Mutating a nanobody against an Acinetobacter DUF4154 protein

The target is a DUF4154 domain-containing protein from Acinetobacter.

Target sequence: MKTLIKRLMLLCSFGWLSVTSHAISTHDLYITTLSILSYAKWDSNTSSRPILCVVDNPAIAQQFRQTIQQNKYNYQVSALSFEQLSRATCQAVFFSTLSAQEEQNAINNILKPPVLTFSSKNKQCEIGSAFCLYQHKQLTAFKVNLDSLGQSKVHVDPRVLLLAKTSER

Starting nanobody, numbered sequentially like the target: QVQLVEYGGGSVQAGGYLRLSCVASGSIGSLYYAGWYRQAPGKERELVASIESDGIIKYADSVKGRFTISRDNAKNTVYLQMNSLKPEDTAVYYCAAIFHRKPAELYWGQGTQVTVSS

Modelled complex:
Amino acid sequence: MKTLIKRLMLLCSFGWLSVTSHAISTHDLYITTLSILSYAKWDSNTSSRPILCVVDNPAIAQQFRQTIQQNKYNYQVSALSFEQLSRATCQAVFFSTLSAQEEQNAINNILKPPVLTFSSKNKQCEIGSAFCLYQHKQLTAFKVNLDSLGQSKVHVDPRVLLLAKTSER
Amino acid sequence: QVQLVEYGGGSVQAGGYLRLSCVASGSIGSLYYAGWYRQAPGKERELVASIESDGIIKYADSVKGRFTISRDNAKNTVYLQMNSLKPEDTAVYYCAAIFHRKPAELYWGQGTQVTVSS
């Protein structure tokens, strides 16, 4: 009797508190990345759905697919390894496992512009990806590397930085 | 440290003109983006005009043909010439700028009041 009651209390506490945290946030990593992409303009010669390549992180790739479907974004997601990147066609690349220097080396030596780069690991954003996402006060914020953005050959409307200021509040 | 200061605000009769300037100072790189925004009481801040380093210029529909944005890179100054002013143009006007720095950040001025009397 006493052991059964303790198990029921434990299950109720863990199960129901966890469920309340599944609400979709407008400022999460995936919405933020896709919102930044909505400010981008590629050359007019692209006729297919643009491809977001997610490097070495199938779980992040799956989250992007779910977010795209739920919000009706016009992107395809390709989950690939770093080794596969040199053979891939990507309009955007999401890094989550590389150092800033490794991101910069990929931009310089592997990626073929026009291609826009994102990182969830590179917090300093002084080299490497053009957009570097991080958590601030439980919201997703980002920094911009203008040199890497220039290397991307993708024009991004500078009003994208209004999103960054809002997130930093 | 970057600082933006707006000049040229004030009161004017409808049909008049004003010229706003936004002077940037501090340890700045070259200008990447500059914009004029305005906020009327009880309203959200809205874009009025912007200029990018590659020469792209944008205007709000409500100001096209009346307002002109320009820049003087030697003086680190961005201008907004406002002609044919209307009472609806009454607002606080803010300068915003992005400079070539690592990482890039958006900077705002303190704002300058523009009041257009009917």

All structures and outcomes described here are computed predictions, and none is an experimental measurement.

The first trial is Y33G, in the binder's CDR1, where the tyrosine rests against the target's P158. The prediction is a much worse binder than the starting design, which remains the running best. Glycine makes no stable contact, and the binder also loses the packing of Y32 on P158 and of H100 on the target's L146. Aromatic rings sit well against proline, and the wider losses suggest that this one also helps position its neighbours.

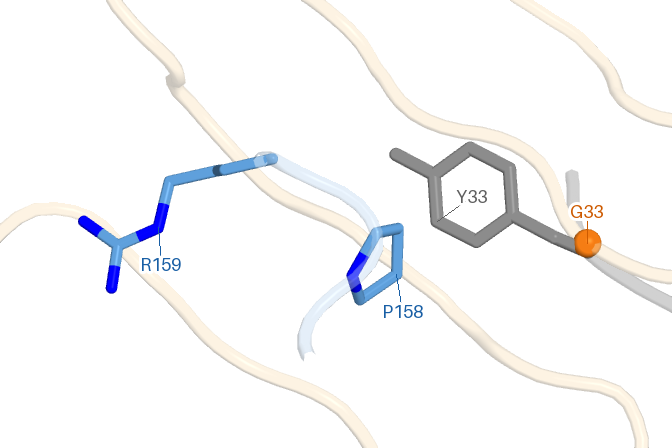
Y33G beside the target's P158 and R159, with the old side chain in gray, the new one in orange and target residues in blue. Dashes in these pictures mark polar contacts in a single prediction; some don't hold up in repeat predictions, and the text doesn't count them.

P103A changes a CDR3 proline that packs against the target's K143. Predicted binding moves downward, and the proline stays. Alanine only grazes the target's Q124, C125, K143 and V144, and the salt bridge from the binder's K102 to the target's D147 disappears. Proline restricts the backbone, so it probably holds this stretch of loop in a shape that serves K102 as well.

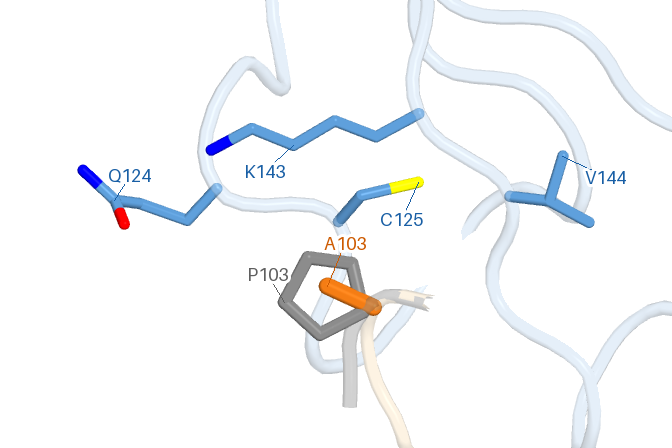
P103A with the target's Q124, C125, K143 and V144.

Also in CDR3, H100Y replaces a histidine lying against the target's L146. Modelled binding gets better, and Y100 joins the running best. The tyrosine packs on the same leucine, so the gain involves no new partner. Its larger, less polar ring may simply cover that hydrophobic side chain more effectively.

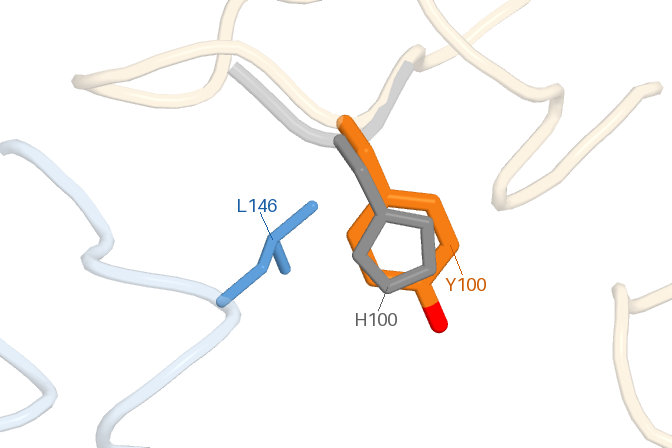
H100Y with the target's L146.

K58W alters a CDR2 lysine that forms a salt bridge with the target's D157 while sitting near the like-charged R159. Predicted binding by this variant trails that of the running best, so the lysine is kept. Tryptophan merely brushes R159 and has no charge to offer D157. The salt bridge appears to be worth more than any relief from repulsion.

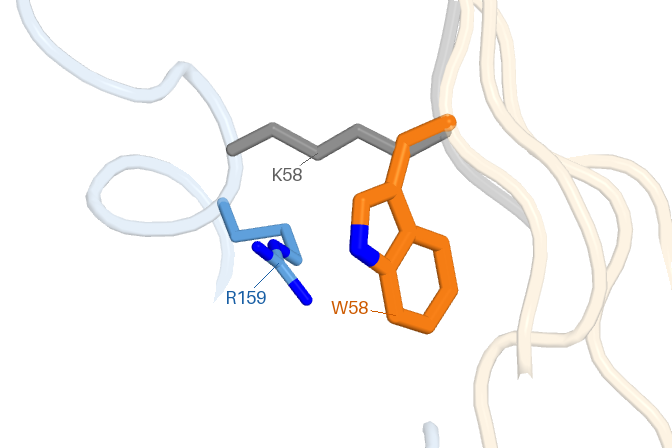
K58W with the target's R159, the old binder overlaid on the new pose.

Y32I changes the CDR1 tyrosine that touches both L146 and P158 of the target. The model says it greatly weakens the interface, and it is discarded. No reliable pose emerges, so there are no new contacts to interpret. One possibility is that a short, branched side chain cannot span the two target residues as the ring does.

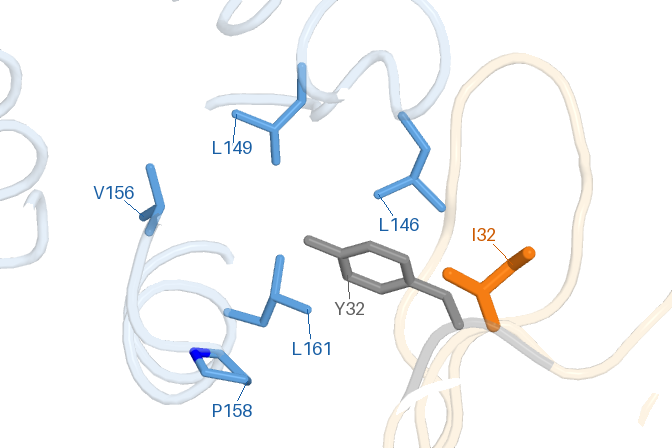
Y32I with the target's L146, L149, V156, P158 and L161.

I56R replaces a CDR2 isoleucine that makes only glancing contact with the target's H155. It is likely beneficial for binding and is carried forward alongside Y100. Arginine both packs against H155 and hydrogen-bonds to it, and the binder's E52 now packs on that histidine too. A long, flexible side chain with a polar tip seems to suit this loop residue, which isoleucine could hardly engage.

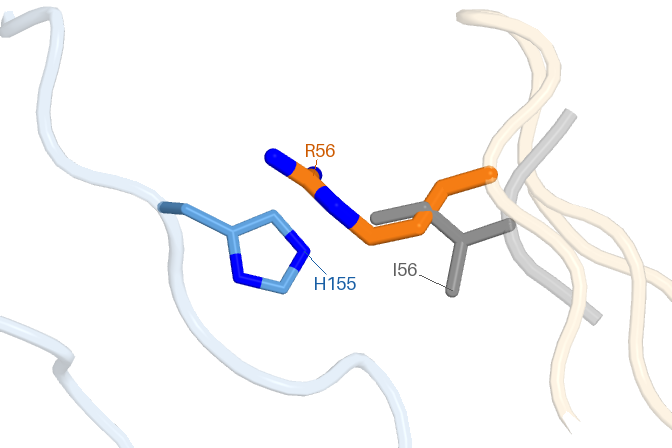
I56R with the target's H155.

L106M swaps a CDR3 leucine that, in the running best, packs on the target's L162. The result is a better predicted binder, so M106 is retained with R56 and Y100. Methionine has the same partner, and the contacts alone do not explain the gain. Its unbranched, flexible chain may settle more comfortably against the helix carrying L162.

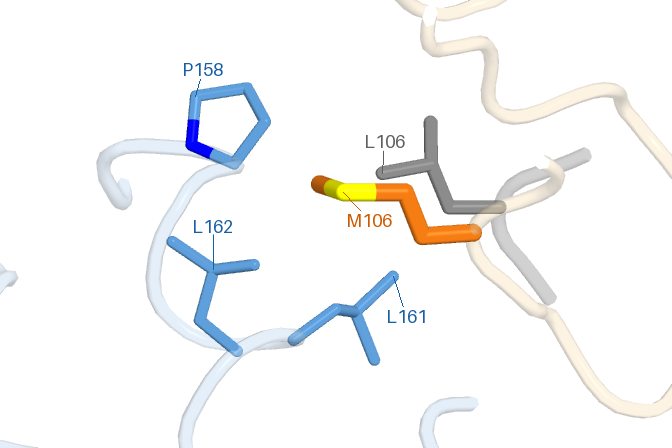
L106M with the target's P158, L161 and L162.

R56Y replaces the binder's arginine that packs on and hydrogen-bonds to the target's H155. Computed binding falls sharply, and R56 stays. Tyrosine scarcely reaches the histidine, much like the original isoleucine. Although tyrosine can form hydrogen bonds, its rigid ring probably cannot place the hydroxyl where arginine places its tip.

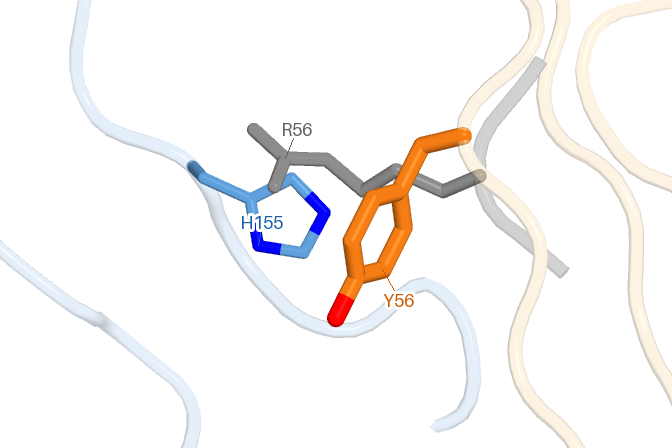
R56Y with the target's H155.

K58R returns to the binder's lysine that pairs with the target's D157 close to R159. Here predicted binding stays about where it was, and the running best keeps K58. Arginine preserves both the salt bridge and the nearness to a like charge. Taken with K58W, this suggests that positive charge matters more than which residue supplies it.

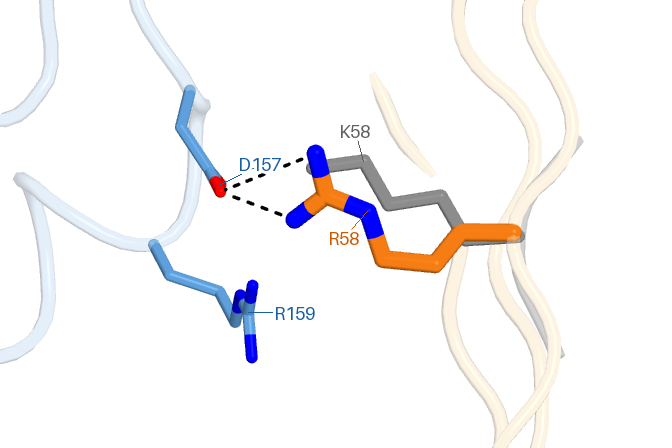
K58R with the target's D157 and R159.

Y32R revisits the binder's tyrosine that spans the target's L146 and P158. The variant's modelled binding falls short of the running best, and it is set aside. Arginine still packs on L146 but loses P158. With isoleucine also disfavored, a broad aromatic face seems the best of the shapes tried for touching both at once.

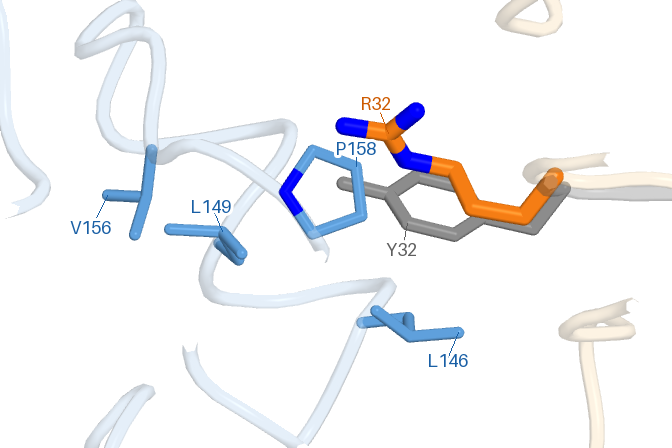
Y32R with the target's L146, L149, V156 and P158.

A104G removes the methyl group from a CDR3 alanine that packs on the target's V144 and L146 and makes a backbone-to-backbone hydrogen bond with V144. The model has the interface weakening severely, so the alanine remains. Glycine is left with faint contact to the target's V144 and L161, and the hydrogen bond is gone. Glycine has the backbone atoms needed for that bond, so the loss probably comes from greater flexibility and missing packing. Even a tiny side chain can help hold a loop against a target strand.

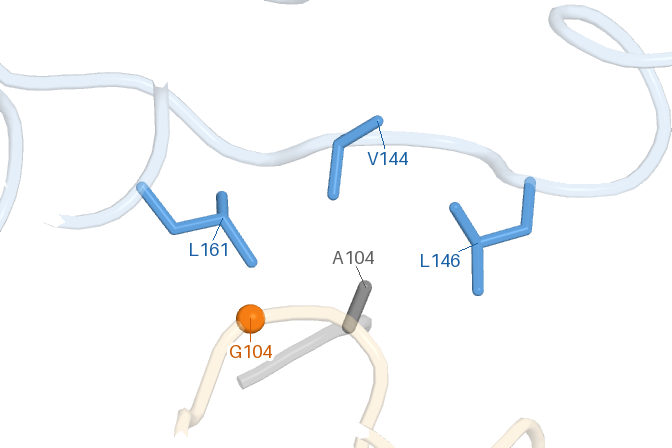
A104G with the target's V144, L146 and L161.

E52P changes a CDR2 glutamate that now hydrogen-bonds to the target's H155 and packs on both H155 and P158. It is likely about neutral for binding, and the running best is unchanged. Proline has no lasting contact with the target, and the pose shifts. The binder's Y37, A96 and I98 gain packing on the target's L162, while Y32 loses P158, L47 loses R159 and R56 loses its packing on H155. These gains and losses may roughly cancel, which shows how a similar outcome can conceal a different interface.

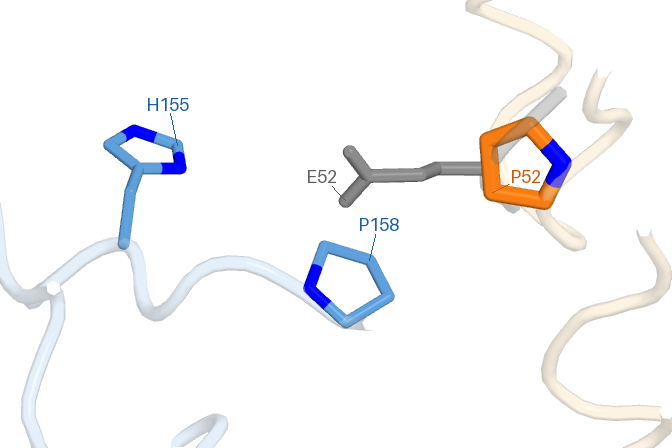
E52P with the target's H155 and P158.

I98V shortens a CDR3 isoleucine that touches the target's P158 and L161. The model predicts essentially no change in binding, and I98 stays. Valine keeps L161 but no longer reaches P158. That extra contact seems to add little, perhaps because the binder's CDR1 tyrosines already cover the proline.

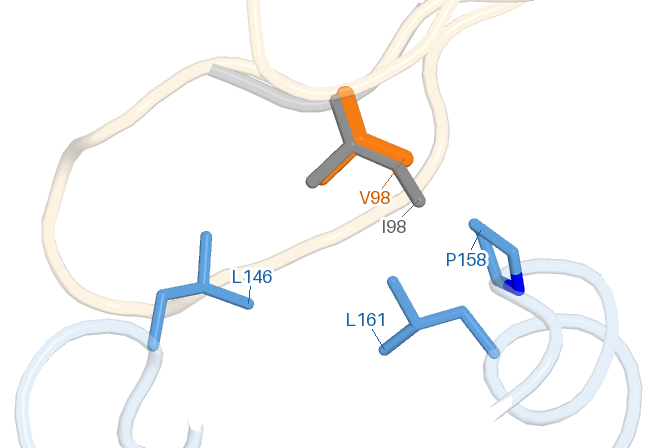
I98V with the target's L146, P158 and L161.

Y100L replaces the binder's tyrosine lying on the target's L146. The direction of predicted binding is downward, so the tyrosine is kept. Leucine still packs on L146, leaving no lost partner to account for the drop. Since tyrosine also outperforms histidine, the position may favor a large, flat ring over hydrophobicity alone.

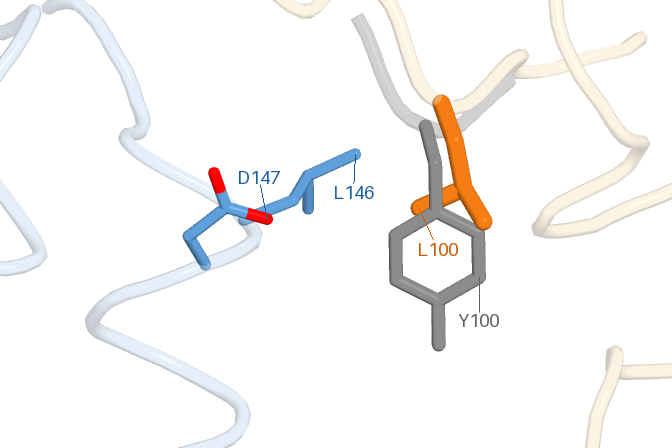
Y100L with the target's L146 and D147.

Y100G removes that same side chain from its place against the target's L146. Modelled binding gets worse, and the mutation is dropped. Glycine has almost no contact with L146. The binder's K102 gains packing on the target's N145 and D147 but loses a hydrogen bond to the backbone of E126. The loop apparently adjusts without making up for the missing ring.

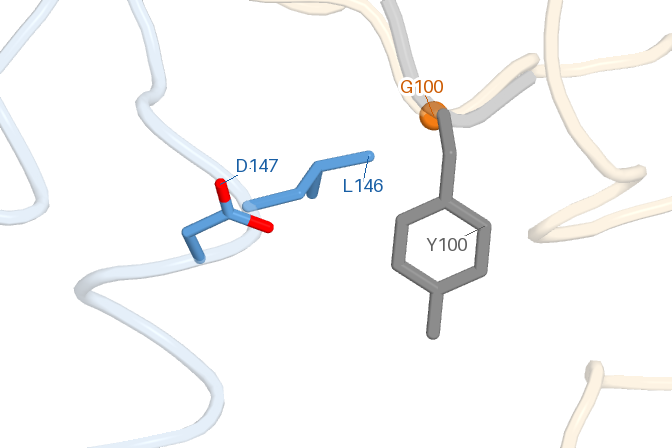
Y100G with the target's L146 and D147.

The best design overall is I56R/H100Y/L106M. It is predicted to bind far better than the starting nanobody, and its interface is modelled with confidence.

Final sequence: QVQLVEYGGGSVQAGGYLRLSCVASGSIGSLYYAGWYRQAPGKERELVASIESDGRIKYADSVKGRFTISRDNAKNTVYLQMNSLKPEDTAVYYCAAIFYRKPAEMYWGQGTQVTVSS

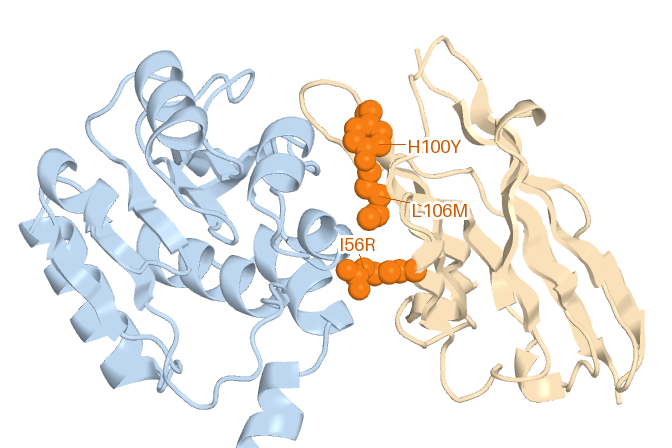
The final complex, with the target in pale blue, the binder in pale orange and side chains that differ from the start as orange spheres.

The predictions favor a binder that covers the target's hydrophobic L146, P158, L161 and L162 with well-fitted side chains. Tyrosines at binder positions 32, 33 and 100 carry much of the packing on L146 and P158. Position 98 accepts isoleucine or valine against L161, and methionine is preferred to leucine at 106, where it joins the framework's W108 on L162. In CDR3, P103 and A104 appear to hold the loop against the target's K143 and V144, with a backbone hydrogen bond to V144, while K102 reaches D147 and E126.

At the polar part of the site, the predictions favor arginine at binder position 56 to hydrogen-bond with the target's H155, and either lysine or arginine at 58 to pair with D157. Position 52 tolerates proline, though with a shifted pose. The changes they argue against are removing the tyrosine rings at 32, 33 or 100, loosening the loop at 103 or 104, and putting a bulky aromatic in place of the long, positively charged side chain at 56 or 58.